Engineer: The target is a polymerase beta nucleotidyltransferase domain-containing protein from the Patescibacteria group.

Target sequence: MTDINQIVKNLKKYKPEKIILFGSHAWGKPNASSDVDILVVKKSKLSRRIRTAQAEKFLGALPYPVDVFVYTPGEIERRKELGDFFINLILKKGQVIYERR

Starting minibinder: MNPLERKLDRQIRKAGKKAIKYAKKGDANRTFKYLKKMIHVLDAMPGLPVSAAFIRESATKVRNYSLEAMALVKELQ

Predicted starting complex, target first:
Amino acid sequence: MTDINQIVKNLKKYKPEKIILFGSHAWGKPNASSDVDILVVKKSKLSRRIRTAQAEKFLGALPYPVDVFVYTPGEIERRKELGDFFINLILKKGQVIYERR
Amino acid sequence: MNPLERKLDRQIRKAGKKAIKYAKKGDANRTFKYLKKMIHVLDAMPGLPVSAAFIRESATKVRNYSLEAMALVKELQ
């Protein structure tokens, strides 16, 4: 019982720039064991490990597994320029579920 | 390599081989699962006592496994 609206509600408190749903819930056929795959775009000078821990704290306890990656806008742009398969796949086939105005 | 670097290298190689295995079977969900495992290992390295050279070599391995696996699965193209 994945609830994308609850994920967005929880993560908005972290004040990200953008949240992108990817993986089987965005472009595949999820099954009972599928993680909900989320890319959080967040302006920050903190390390990726710390940003991920912060995002996980805001997500809280949910009744389904969420796999979250937290990258800065700069990290995303650099990886796009380098042809990074992971970022390019997410940007090509992911679903933007939140974007800050 | 030090013992931590050997452990991380084994994790990458194991996940990369599994990604290719499931890609050959056309199982996009499991292929992507193991691609993500490699990314998580790589993303954690800057906070660990590993060399910069090891990190660069690991990134190359992750890229190579991922490109090979993705070439076999159209859902990931």

Analyst: All structures and outcomes here are computed predictions, plausible but unverified by measurement.

Engineer: Does N29D/R63L hurt or help binding?

Analyst: It is predicted to hurt badly. Binder N29 hydrogen-bonds to the backbone of target K29, while binder R63 has no stable contact. The variant cannot be placed reliably, so neither change can be singled out.

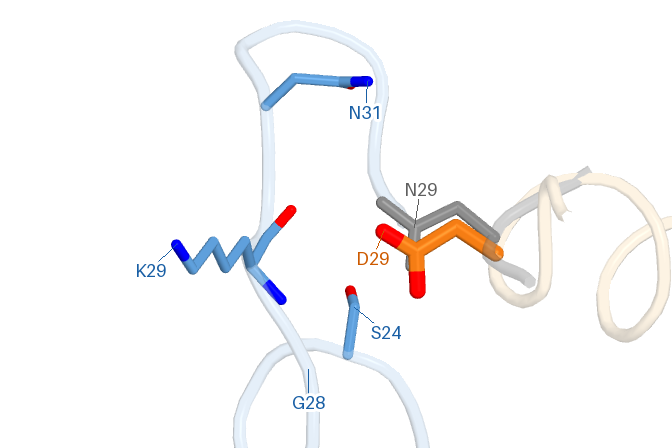
N29D laid onto the earlier pose, with the old side chain gray, the new one orange, and target S24, G28, K29 and N31 blue. Throughout, dashed lines are the polar contacts of just the one model drawn; some don't hold up in repeat predictions, and the text doesn't count them.

Engineer: How does H40F compare with the starting design?

Analyst: Its predicted affinity falls far short. Binder H40 lies against target D67 and F69 and hydrogen-bonds to D67. No dependable pose emerges, but phenylalanine cannot make that bond, which suggests this site needs a polar group.

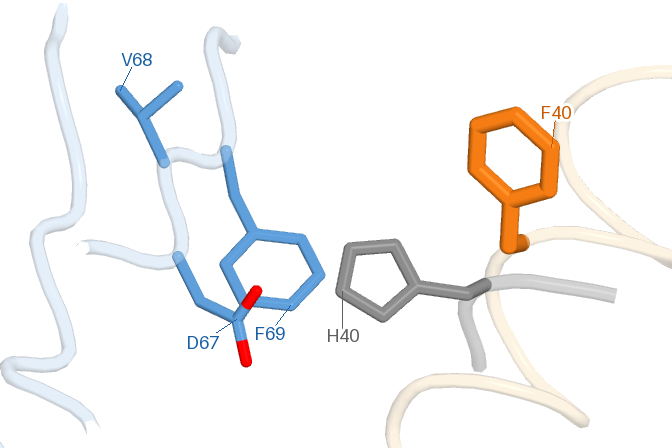
H40F beside target D67 and F69.

Engineer: Would you expect R63N to loosen the binder's hold?

Analyst: No, the modelled hold tightens. On binder helix 3, R63 has no lasting partner, whereas N63 grazes target F85. So light a contact hardly explains the gain. R63N carries forward.

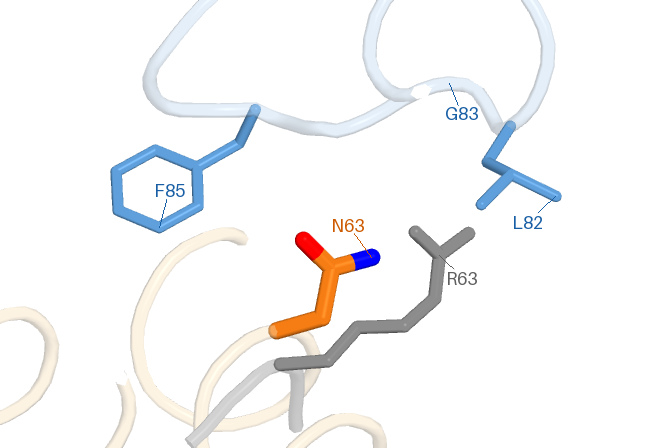
R63N near target L82, G83 and F85.

Engineer: Can I order K36V/H40K/D43W without losing binding?

Analyst: No, expect a steep drop. Binder K36 loses its salt bridges to target D35, D37 and D67, although binder K40 takes them over. Binder W43 rests on target F69 and Y71 but cannot replace aspartate's bridges to target R48 and R79. The pose shifts, and the binder's tail loses its backbone hydrogen bonds.

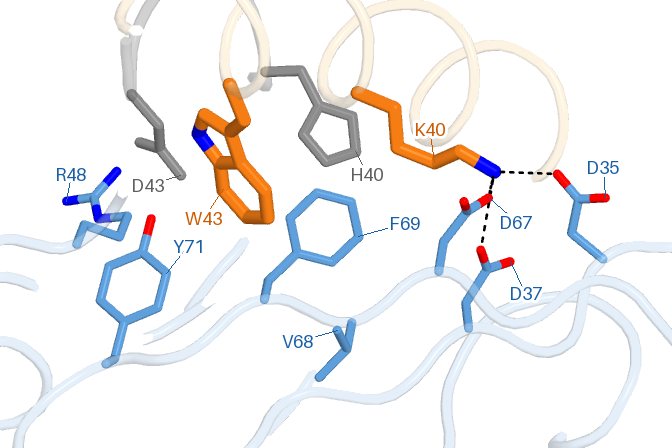
D43W and H40K among target D35, D37, R48, D67, F69 and Y71.

Engineer: Say whether K36Y/N63W/S66M hurts or helps.

Analyst: It hurts predicted binding severely, leaving no trustworthy pose. It removes the charge facing the target's aspartates and enlarges two binder residues beside target F85. Either could contribute.

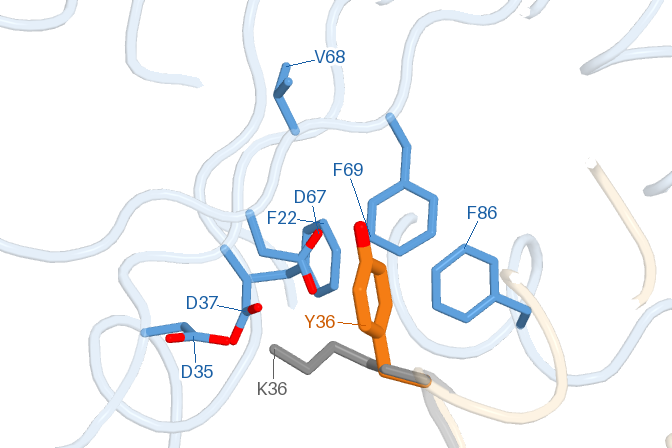
K36Y overlaid on the earlier pose, near target D35, D37, D67 and F69.

Engineer: How does K36Y alone compare with the best design so far?

Analyst: It also falls far short in computed affinity, with no settled pose. This change is damaging by itself, probably because neutral tyrosine cannot replace lysine's salt bridges to the target's acidic cluster.

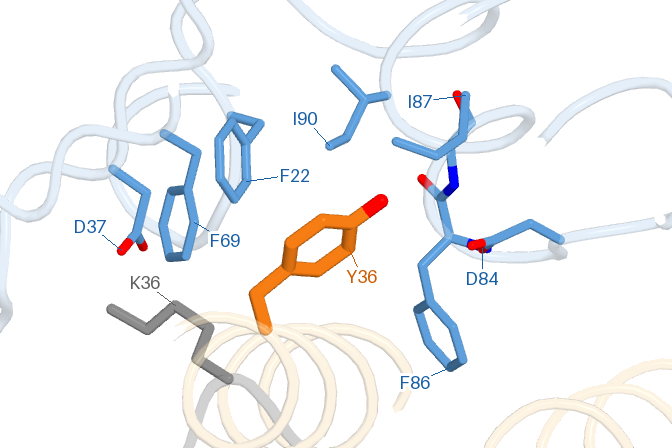
K36Y with target F22, D37, F69 and F86.

Engineer: Would N29V/I39T/D43L loosen the hold?

Analyst: Yes, greatly, in the prediction. Binder positions 29 and 43 lose hydrogen-bonding side chains, while position 39 turns polar where it meets target F69, F85 and F86. Each looks mismatched, but the pose is uncertain and their effects cannot be separated.

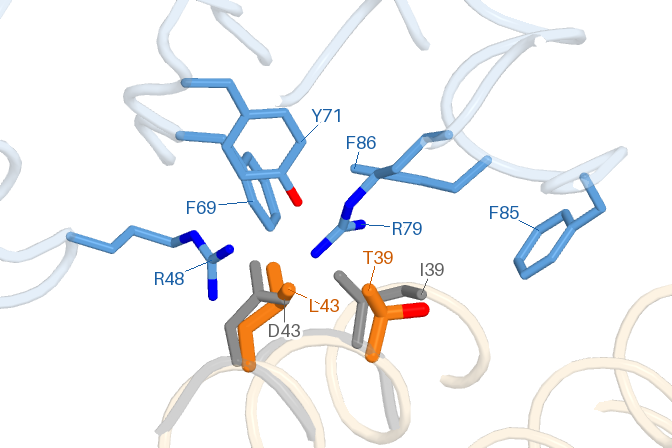
D43L and I39T overlaid on the earlier pose, with target R48, Y71, R79, F85 and F86.

Engineer: Is E75D safe to order without losing binding?

Analyst: No, binding is expected to drop. In the binder's tail, position 75 loses its backbone hydrogen bond to target K93, and Q77 loses its own to target K92. The shorter side chain may reposition the tail. A new bond from binder N63 to target F85's backbone apparently does not compensate.

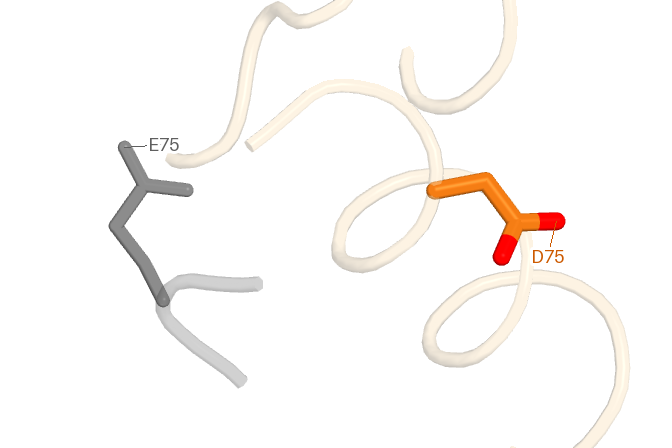
E75D with the old binder laid onto the new pose and no target residue close enough to draw.

Engineer: Does G47E/K74P help or hurt?

Analyst: It helps predicted binding. Glycine has no side chain to offer, whereas binder E47 hydrogen-bonds to target S47 and forms a salt bridge with target R49. Binder P74 only brushes target K93, as the lysine does. Binder N63 also bonds to target F85's backbone, and binder M70 reaches target L89. Credit cannot be divided, and both changes carry forward.

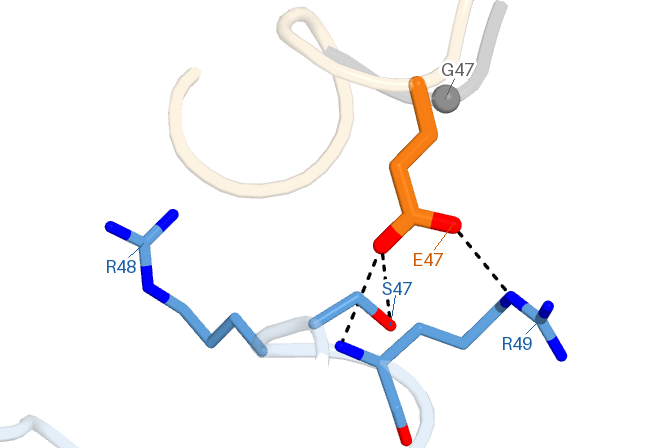
G47E beside target S47, R48 and R49.

Engineer: How does N63M/E75W measure up against the best design so far?

Analyst: Its modelled affinity is far lower. Methionine cannot make binder N63's hydrogen bond to target F85. Binder W75 gains packing on target W27, but binder D43, M70 and Q77 lose interactions with target Y71, L89 and K92, respectively.

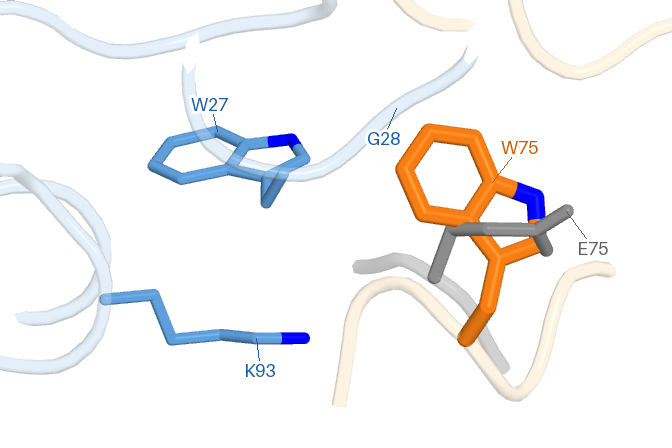
E75W near target W27, G28 and K93.

Engineer: Do you expect I39V/E47D/S66A to weaken the grip?

Analyst: No, I expect a firmer one. Binder V39 still meets target F69, F85 and F86, and binder A66 stays on F85, though binder D47 gives up the salt bridge and only skims target R49. Binder F32 gains target L89, binder V62 gains target F85, and binder N63 bonds to target G83's backbone. Smaller side chains may let the helices settle closer. All three changes carry forward.

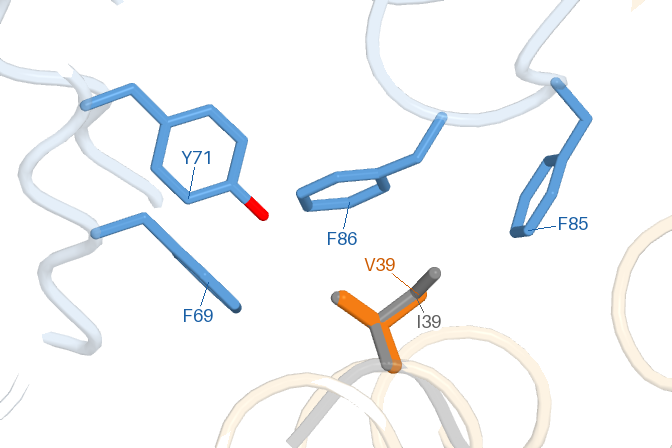
I39V among target F69, Y71, F85 and F86.

Engineer: Can I order N29Q/E75F/Q77W without worrying about binding?

Analyst: No, predicted binding declines. Binder Q29 adds a hydrogen bond to target N31, and binder W77 contacts target L89 and K93 instead of K92. But binder F75 disengages, and binder V62 and L76 leave target F85 and W27. Those losses may outweigh the additions.

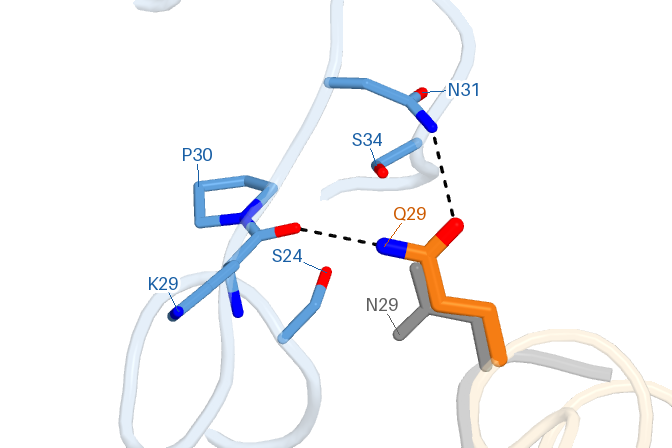
N29Q near target S24, K29, N31 and S34.

Engineer: Tell me whether A28S hurts or helps.

Analyst: Neither, as computed binding is about the same. This helix 2 position makes no persistent target contact with either side chain, and the binder keeps A28.

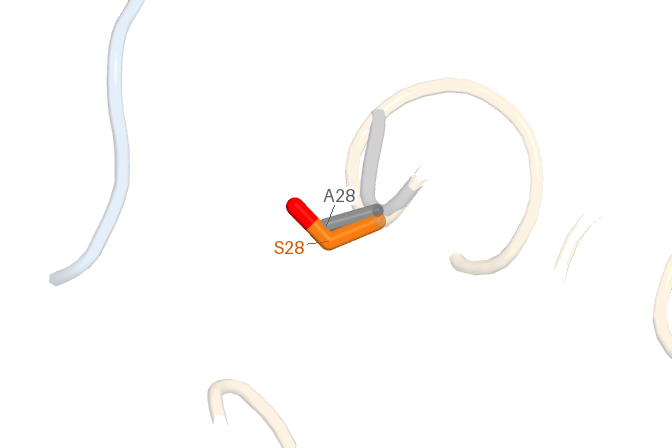
A28S, with no target residue near enough to show.

Engineer: Where does V39L/N63E/A66E stand against the best design so far?

Analyst: Far below it in predicted affinity, with no reliable placement. All three binder positions contact target F85, and all three grow. Crowding, acidic groups beside that ring, or loss of asparagine's bonds to the target backbone could be responsible.

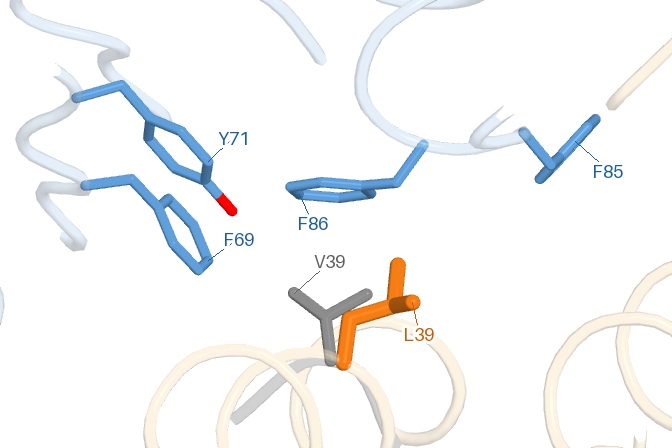
V39L beside target F69, Y71, F85 and F86.

Engineer: Would L35W/K36H/L76Y loosen the hold?

Analyst: Yes, the predicted hold weakens sharply, and the pose is unresolved. Larger rings replace the binder leucines touching target F85 and W27. Histidine, shorter than lysine and mostly neutral, probably serves the target's aspartates poorly, though its effect is not isolated.

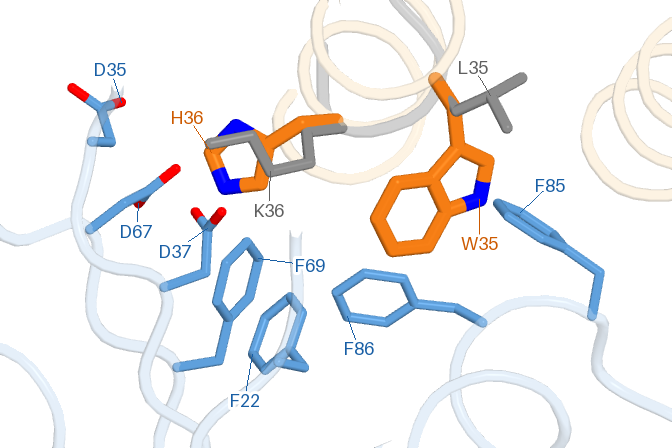
K36H and L35W overlaid on the earlier pose, with target D35, D37, D67 and F85.

Engineer: Could I order F32A/L35F/E75D and keep binding?

Analyst: No, a large loss is predicted. Alanine gives up binder F32's packing on target F22, G23, W27 and L89, a plausible cause. Binder F35 still touches target F85, but binder V39 and V62 no longer do. Here binder D75 keeps the backbone bond to target K93.

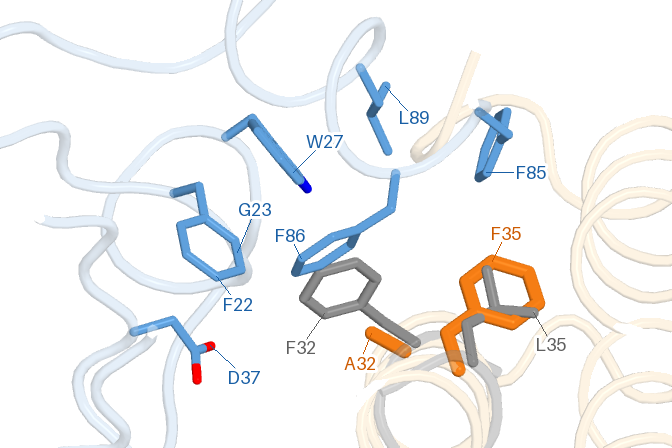
F32A and L35F among target F22, G23, W27, F85 and L89.

Engineer: Does N29D/V39T/M70E hurt or help?

Analyst: It hurts modelled binding greatly. Binder D29 loses the bond to target K29's backbone, binder T39 loses target F85, and binder E70 loses target L89. Polar groups probably suit that hydrophobic surface poorly, though no single change can be blamed.

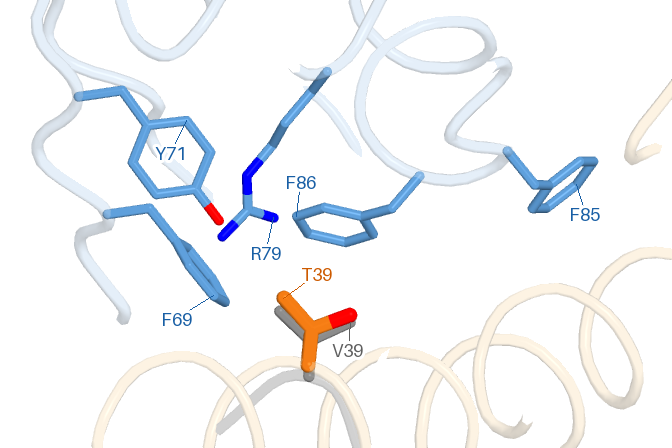
V39T near target F69, Y71, F85 and F86.

Engineer: Which design is best overall?

Analyst: The one carrying I39V/G47D/R63N/S66A/K74P, predicted to bind far better than the start.

Its sequence: MNPLERKLDRQIRKAGKKAIKYAKKGDANRTFKYLKKMVHVLDAMPDLPVSAAFIRESATKVNNYALEAMALVPELQ

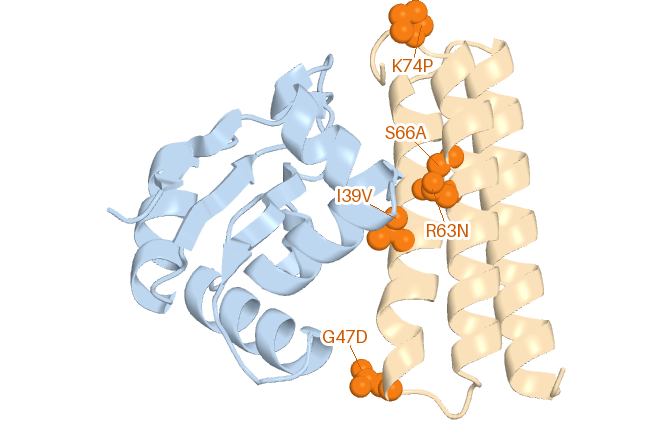
The final complex, with the target pale blue, the binder pale orange and side chains that differ from the start as orange spheres.

Engineer: What does this target want from a binder?

Analyst: On binder helix 2, the predictions favor a positive K36 for target D35, D37 and D67, a hydrogen-bonding H40 for target D67, and a negative D43 for target R48 and R79. They also favor binder F32's ring against target F22 and W27, and binder N29's amide at target K29's backbone.

Around target F85, they favor hydrophobic binder L35, V62 and M70, compact V39 and A66, and N63 bonding to the target backbone. The binder's tail does best keeping E75, L76 and Q77 against target K93, W27 and K92.

They argue against removing binder K36's charge or H40's hydrogen bond. Less directly, the combined changes warn against bulk or charge around target F85, hydrophobic replacements for binder D43, and aromatic residues in the tail.